The target was the molecular chaperone DnaJ from an unclassified Thalassotalea, possibly a single domain of it.

Target sequence: MNKYRLVLVTFSLFTALSANAKTSIGYDSVESALTALKSKQGAQFSQQGGWTIVAEQEDGDYVLWSFTPTEHDAHPAAVKRKIVEKDKQIHIEMTALCQASKSQCDALIEEFKLLNDKIRQSMSQQ

Starting nanobody, numbered sequentially like the target: EVQLVESGGGVVQPGGSLRLSCVASRINFRTAFMAWYRQTPGNQRDWLATILPAGIPFYADSVKGRFTVSRDNAKNTVYLQMNSLRPEDTALYYCRDASSDYWGQGTLVTVSS

Predicted structure:
Amino acid sequence: MNKYRLVLVTFSLFTALSANAKTSIGYDSVESALTALKSKQGAQFSQQGGWTIVAEQEDGDYVLWSFTPTEHDAHPAAVKRKIVEKDKQIHIEMTALCQASKSQCDALIEEFKLLNDKIRQSMSQQ
Amino acid sequence: EVQLVESGGGVVQPGGSLRLSCVASRINFRTAFMAWYRQTPGNQRDWLATILPAGIPFYADSVKGRFTVSRDNAKNTVYLQMNSLRPEDTALYYCRDASSDYWGQGTLVTVSS
């Protein structure tokens, strides 16, 4: 009988940890996000240009979700925008889950950056 | 060039209602971010409400529950329904196309006994 060596394969646990895949929008897929919103009280659904748009609130802040239509180059993607007023200025906290190619997802993000500017302009004191 | 024309202002008693309209021309209204503002003399223009192309409205806390913004894309028109009006709602009311930063000339609302 061999004496055992403790091989510490440790493990690493890689502890390293692993970032969890759903941290950016709070869900692990576009489909699970949409499913959750459909059951949430106070969520308001609408359609524009084939996009599914969901308005809700989190802690008194407006939250706007945008879900790609099937024909969109970045589909499937979900963009979450939390609109926060701080020091009488509008801040938009944007996160996204985009399950297409990197270039298609990057293009989607740039489109939303331009859209965010329009939202800030529409709500600014003058 | 863009034109925004507000109408529907007038004199009303406290507790009354008014409906403002803003007709837009020479803009792409279906993609426009439309907003209502009001101004009293010597002050900045206060944001009241915004309505997105998708018809989703946002309101300032001061008017939530009393004012309703809506749009009719076929008529290039945005509306502000104002209910339960108070003397402090007396102001010049402006429509804005925030996408191109154009403003109307304003319509006066006076809430007074």

All structures and effects on binding reported here came from computation, and none was measured.

The first variant changed Arg96 to Ile in the binder's CDR3. Relative to the parent sequence, here the starting nanobody, its predicted affinity was lowered. Arg96 had hydrogen-bonded to the backbone of target Gln121 and rested against Gln126 in the terminal loop. The variant could not be placed reliably, but a short hydrocarbon side chain would lack both the reach and the hydrogen-bond donors of arginine.

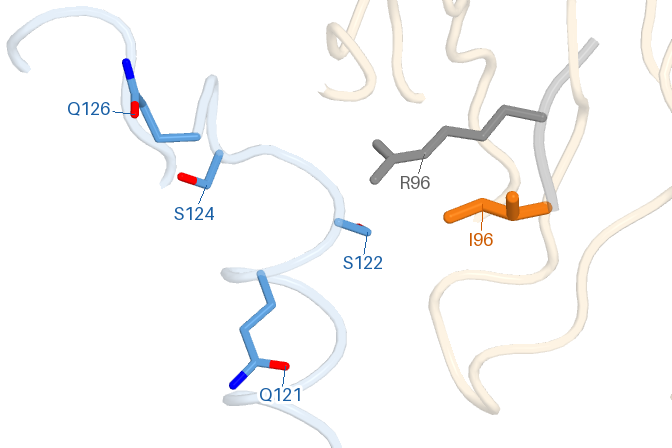
Arg96 to Ile near target Gln121, Ser122, Ser124 and Gln126, with the old side chain gray, the new one orange and target residues blue. Each close-up shows one of several predicted models, with close polar atoms joined by dashes; some don't hold up in repeat predictions, and the text doesn't count them.

After Ala54 to Ile and Pro57 to Thr, both in CDR2, the predicted affinity was lower. Ala54 had touched Gln48 on a target strand and hydrogen-bonded to it through its own backbone, while Pro57 had made no lasting contact. No dependable binding mode emerged, and the loss could not be assigned to either edit.

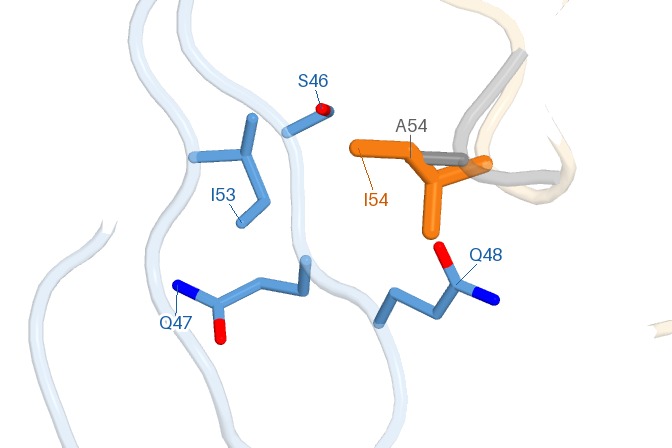
Ala54 to Ile, overlaid on the parent's pose, near target Ser46, Gln47, Gln48 and Ile53.

The binder bearing Arg96 to Asp was predicted to stick to the target less well than the parent sequence. Its placement was uncertain. Aspartate is short and cannot donate the hydrogen bond that arginine had made to the backbone of target Gln121, a shortcoming it shares with isoleucine and a plausible reason for both results.

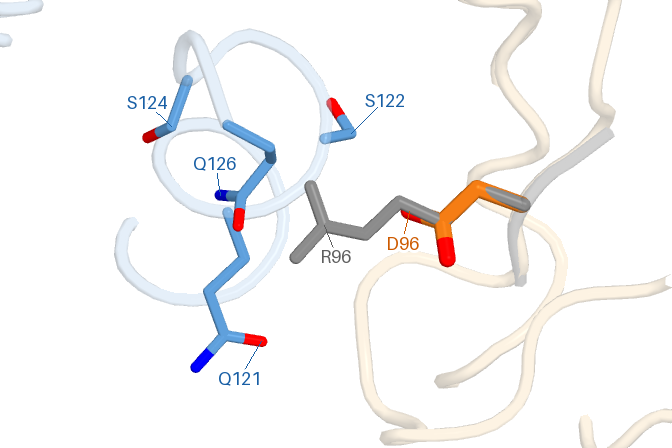
Arg96 to Asp, overlaid on the parent's pose, near target Gln121, Ser122, Ser124 and Gln126.

With Ser99 to Lys in CDR3, the computed affinity fell far below that of the parent sequence. Ser99 had only grazed Lys118 on the target helix. A second positive charge there may have been repelled, although the variant gave no trustworthy structure in which to check this.

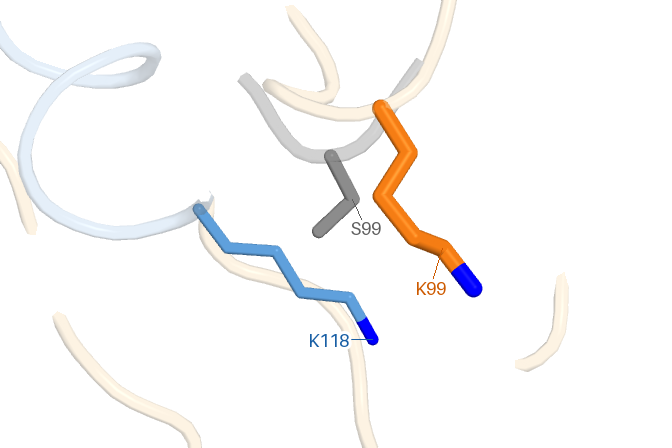
Ser99 to Lys beside target Lys118.

After Thr31 to Val and Phe33 to Ile in CDR1, the predicted affinity was higher. Position 31 had no stable contact before or after. Phe33 had covered Leu115, Lys118 and Ile119 on the target helix, and the smaller isoleucine retained the latter two. Nearby, binder Thr50 gained target Met123 and binder Leu52 gained Ile119, while binder Ile56 exchanged target Ile53 for Tyr62. Removing the ring may have let CDR2 settle closer to the helix, though neither edit was tested alone. This variant became the parent sequence.

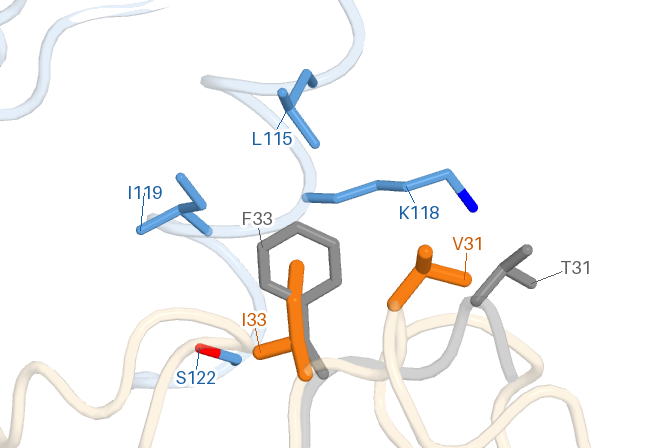
Phe33 to Ile and Thr31 to Val, with target Leu115, Lys118, Ile119 and Ser122.

The binder bearing Tyr59 to Lys in CDR2, together with Arg96 to Lys, Ala98 to Tyr and Ser99 to Leu in CDR3, was predicted to bind far worse than the parent sequence. Tyr59 had been making no regular contact, but Arg96 had touched target Gln126, Ala98 had sat against Ser122, and the backbone of Ser99 had hydrogen-bonded to Lys118. The new complex was poorly defined. Larger side chains at 98 and 99 might have crowded the helix, but the edits could not be separated.

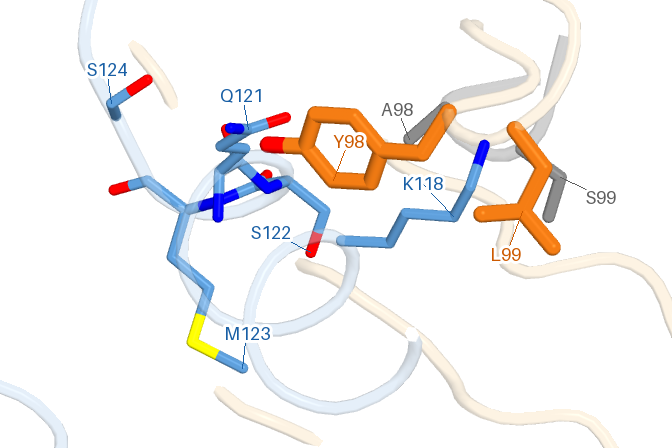
Ser99 to Leu and Ala98 to Tyr, overlaid on the parent's pose, near target Lys118 and Gln121 through Ser124.

Ala54 to Asp and Phe58 to Pro, in CDR2, sharply lowered the modelled affinity. Ala54 had lightly brushed target Gln48, Ile53 and Leu64, and Phe58 had bridged Ile83 on a strand and Met123 on the helix. No reliable pose was found. Proline would remove the bridging ring and constrain the backbone, while aspartate would bring a charge to a largely nonpolar patch. Either could have been costly.

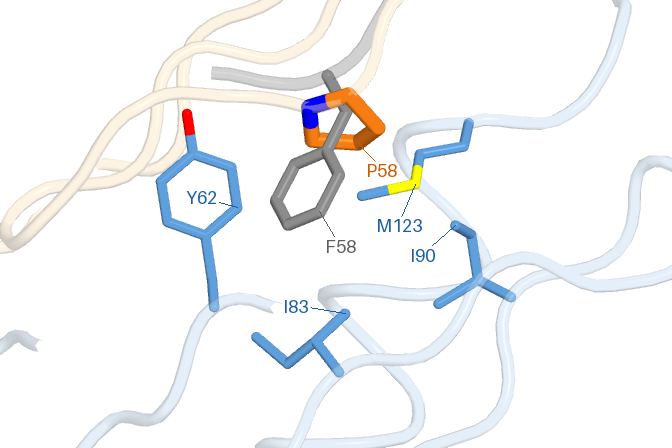
Phe58 to Pro, overlaid on the parent's pose, near target Tyr62, Ile83, Ile90 and Met123.

After Thr50 to Leu in CDR2 and Arg96 to Tyr, the predicted affinity was much lower. Thr50 had hydrogen-bonded to both the backbone and the side chain of target Ser122 and leaned on Met123, while Arg96 had touched Gln126. Leucine has no hydroxyl to sustain such bonds. With the variant's position unresolved and arginine also gone, that was only one possible cause.

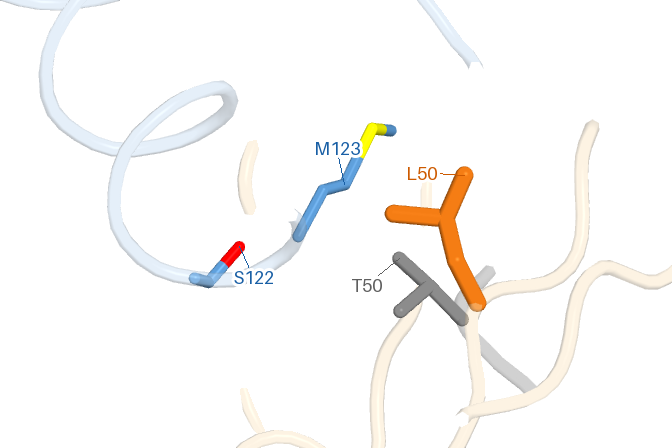
Thr50 to Leu beside target Ser122 and Met123.

The binder bearing Ile33 to Leu and Ile56 to Gln was expected to hold the target far less well than the parent sequence. Ile33 had fitted against Lys118 and Ile119 of the target helix, and Ile56, in CDR2, against Tyr62 and Leu64 of the sheet. The edits altered the branching at one site and put a polar amide at the other. The model did not settle on a convincing arrangement, leaving their separate effects unknown.

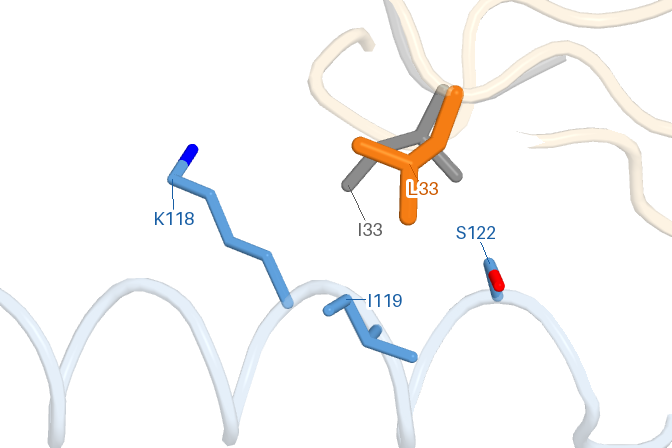
Ile33 to Leu, overlaid on the parent's pose, near target Lys118, Ile119 and Ser122.

The next variant carried Ala54 to Leu alone. Relative to the parent sequence, its predicted affinity was raised. Where alanine had merely skimmed the sheet, leucine lay against target Ser46, Ile53 and Ala55, apparently filling space that a methyl group could not. The earlier isoleucine here differed in shape and had come with a second edit, so its result did not conflict with this one. Leu54 was carried forward in the new parent sequence.

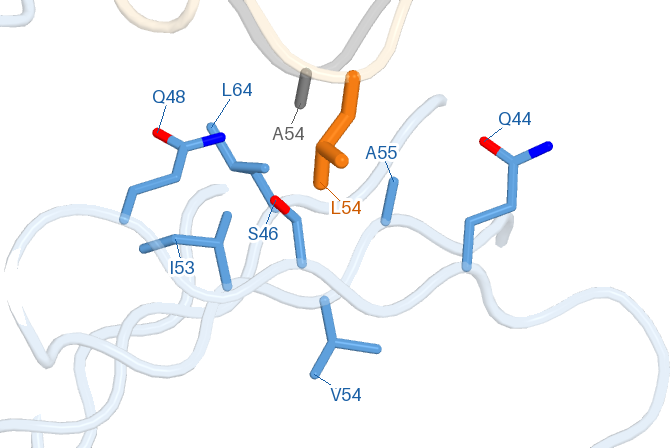
Ala54 to Leu among target Gln44, Ser46, Gln48, Ile53, Val54, Ala55 and Leu64.

After Ser99 to Phe, the computed affinity was much lower. Serine had scarcely reached target Lys118, whereas the ring met both Leu115 and Lys118, and the binder's framework gained contacts with Ser124 and Gln125. However, binder Ile33 lost Lys118, and binder Tyr37 and Trp47 lost their hydrogen bonds to the backbone of target Ser124 and Ser122, respectively. In this setting the ring seemed to win its contacts by disturbing others.

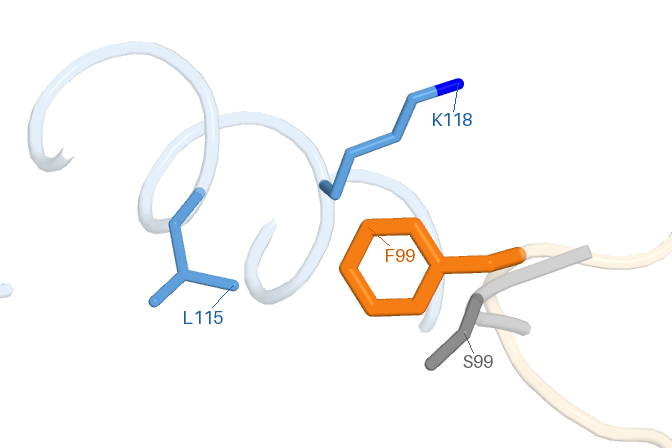
Ser99 to Phe beside target Leu115 and Lys118.

The binder bearing Ile56 to Met, Pro57 to Thr, Ala98 to Pro and Ser99 to Arg was predicted to stick far worse than the parent sequence. Ile56 had touched target Ala55, Tyr62 and Leu64, Pro57 had touched Tyr62, Ala98 had met Ser122, and Ser99 had lain at the edge of Lys118. No credible complex was obtained. Arginine, like lysine before it, may have been repelled by Lys118, but the backbone preferences of both loops had changed as well.

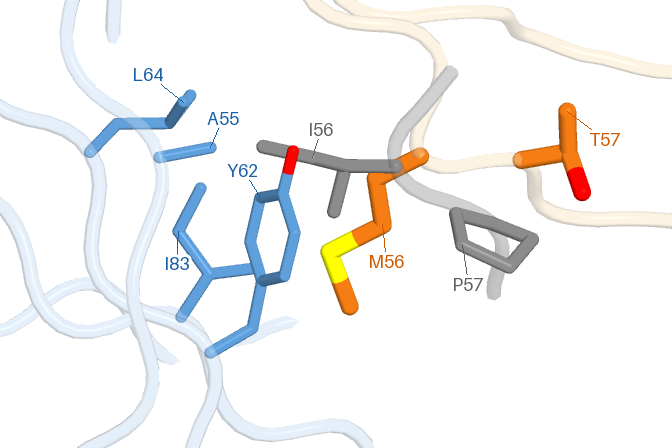
Ile56 to Met and Pro57 to Thr, with target Ala55, Tyr62, Leu64 and Ile83.

Pro57 to Thr on its own greatly lowered the predicted affinity. The proline had rested on target Tyr62, whereas threonine made no persistent contact, and neighboring Ile56 lost target Ala55. Proline probably both offered a nonpolar surface to the aromatic ring and held CDR2 in shape. This edit may therefore have contributed to the losses in both earlier variants that contained it.

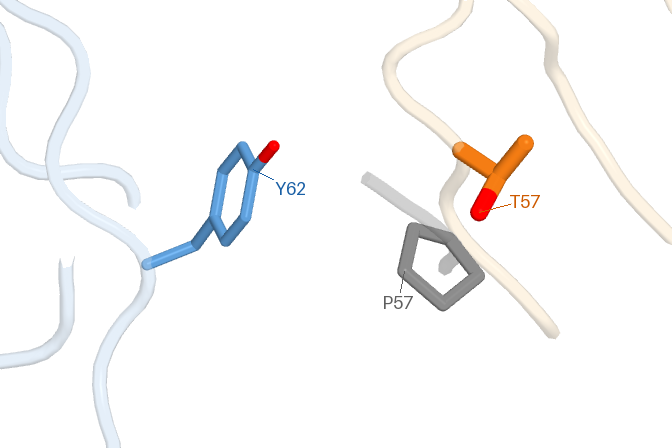
Pro57 to Thr beside target Tyr62.

After Ile56 to Val, the modelled affinity was lower. Isoleucine had spanned target Ala55, Tyr62 and Leu64, but valine kept only Tyr62. One carbon shorter, it was apparently too small to cover this hydrophobic part of the sheet.

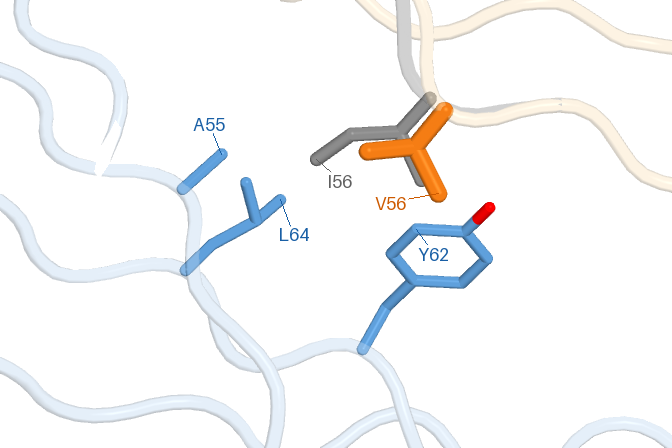
Ile56 to Val near target Ala55, Tyr62 and Leu64.

The binder bearing Asn28 to Asp in CDR1 was predicted to bind less well than the parent sequence. Neither residue had a stable contact with the target. Elsewhere, binder Asp61 gained a salt bridge with target Lys88, binder Phe58 traded Tyr62 for Ile90, and binder Ile56 lost Ala55. These distant shifts offered no clear explanation.

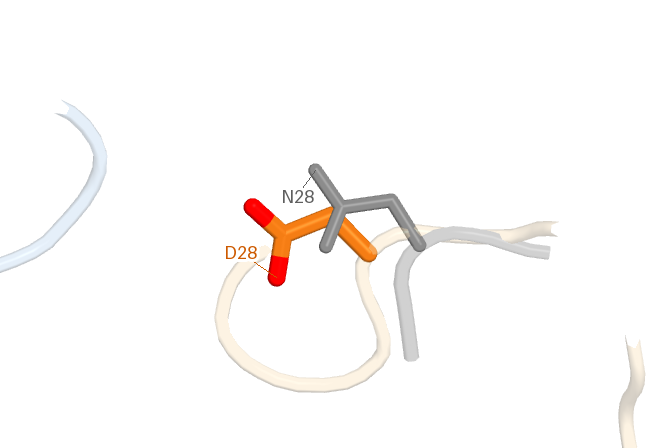
Asn28 to Asp, with no target residue near enough to be drawn.

Another variant combined Asn28 to Asp, Pro53 to Val in CDR2, and Ser99 to Phe and Ser100 to Asp in CDR3. Relative to the parent sequence, its predicted affinity was greatly raised. Pro53 had hardly reached target Gln48, whereas valine engaged target Ile53 and Leu64. Phe99 lay against Leu115 and Lys118 and hydrogen-bonded to Lys118 through its backbone. Positions 28 and 100 remained without steady contacts. Binder Arg30 gained target Gln48 and Trp51, and binder Ile33 regained Leu115, although Tyr37, Trp47 and Thr50 of the binder each gave up a hydrogen bond.

Asp28 and Phe99 had each lowered the predicted affinity alone, so the gain depended on the combination or on the other edits. Val53 may have reseated the binder so that the ring fitted, but neither it nor Asp100 was tested separately. All four edits passed into the parent sequence.

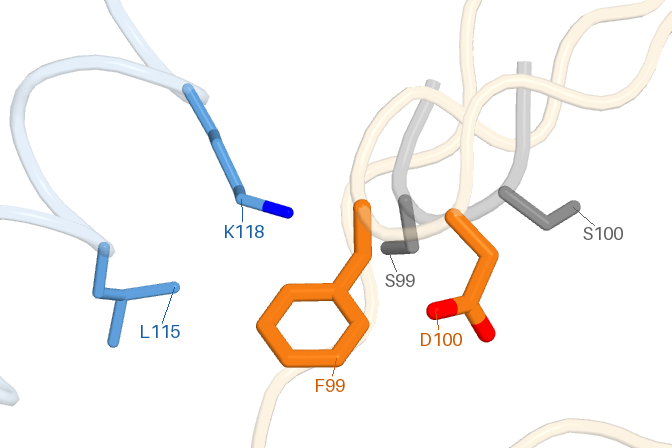
Ser99 to Phe and Ser100 to Asp, with target Leu115 and Lys118.

After Ile33 to Val, Leu54 to Asp, Phe58 to Leu and Tyr59 to Trp, the predicted affinity was far lower. Val33 kept target Ile119 but lost Leu115 and Lys118. Leu54 had covered target Gln44, Ser46, Ile53, Val54 and Ala55, whereas aspartate put its charge against Ile53, Ala55 and Leu64. Leu58 kept Met123 but lost Tyr62, Ile83 and Ile90, and Trp59 gave up a faint contact with Glu85. Reduced hydrophobic coverage of both helix and sheet was the likely cause, though no single edit could be blamed.

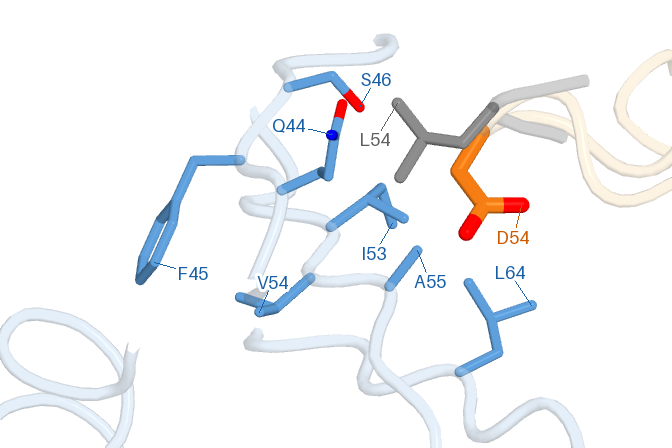
Leu54 to Asp among target Gln44, Phe45, Ser46, Ile53, Val54, Ala55 and Leu64.

The binder bearing Val53 to Ile and Arg96 to Leu was predicted to stick far worse than the parent sequence. The new isoleucine still touched target Ile53 but exchanged Leu64 for Gln48. Arg96 had been in light contact with target Gln121, Ser122 and Gln126, and leucine held none of them. Binder Arg30 lost target Trp51 and binder Ile56 lost Leu64. Restored hydrogen bonds from binder Tyr37 and Thr50, and a salt bridge from binder Asp101 to target Lys118, evidently did not compensate. Either edit could have been responsible.

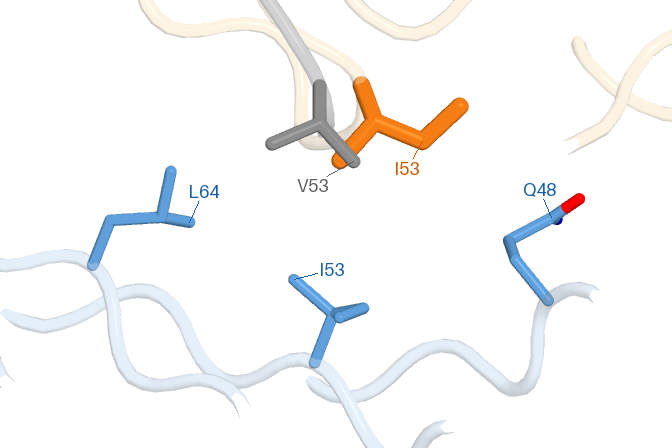
Binder Val53 to Ile near target Gln48, Ile53 and Leu64.

The best design overall thus carried Asn28 to Asp, Thr31 to Val, Phe33 to Ile, Pro53 to Val, Ala54 to Leu, Ser99 to Phe and Ser100 to Asp. Its interface was modelled with confidence, and its predicted affinity was far above that of the starting nanobody.

Final sequence: EVQLVESGGGVVQPGGSLRLSCVASRIDFRVAIMAWYRQTPGNQRDWLATILVLGIPFYADSVKGRFTVSRDNAKNTVYLQMNSLRPEDTALYYCRDAFDDYWGQGTLVTVSS

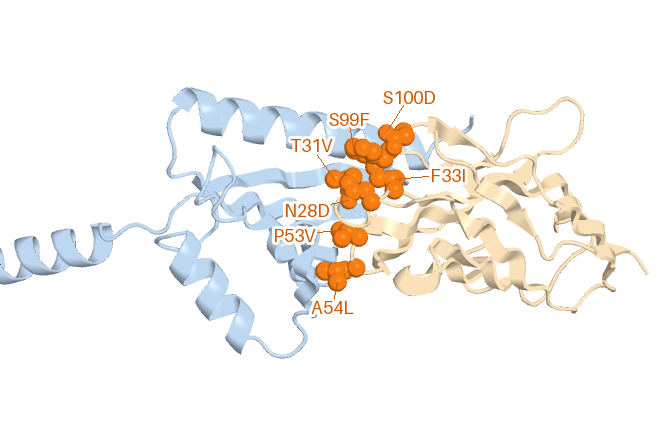
The final complex, with the target pale blue, the binder pale orange and the side chains that differ from the start as orange spheres.

The predictions favored a binder that covered the target's sheet and helix with well-fitted nonpolar side chains. On the sheet, this meant binder Val53 and Leu54 around target Ile53, a full-length Ile56 over Tyr62 and Leu64, a rigid Pro57 against Tyr62, and an aromatic Phe58 reaching from Ile83 and Ile90 to Met123. On the helix, binder Ile33 and Leu52 met target Ile119, while Phe99 covered Leu115 and Lys118, though it was favored only alongside its companion edits.

Around target Ser122 and the terminal loop, the favored design kept polar recognition: a hydroxyl at binder position 50, a small residue at 98, and hydrogen bonds from framework Tyr37, Arg45 and Trp47. Arg96 was best retained, since every variant that replaced it fared worse, even when its own contacts had become slight. The predictions disfavored shortening Ile56, replacing Pro57 and placing a positive charge at 99 beside target Lys118. Less directly, because those edits came in groups, they also argued against aspartate at 54 and against losing the ring at 58.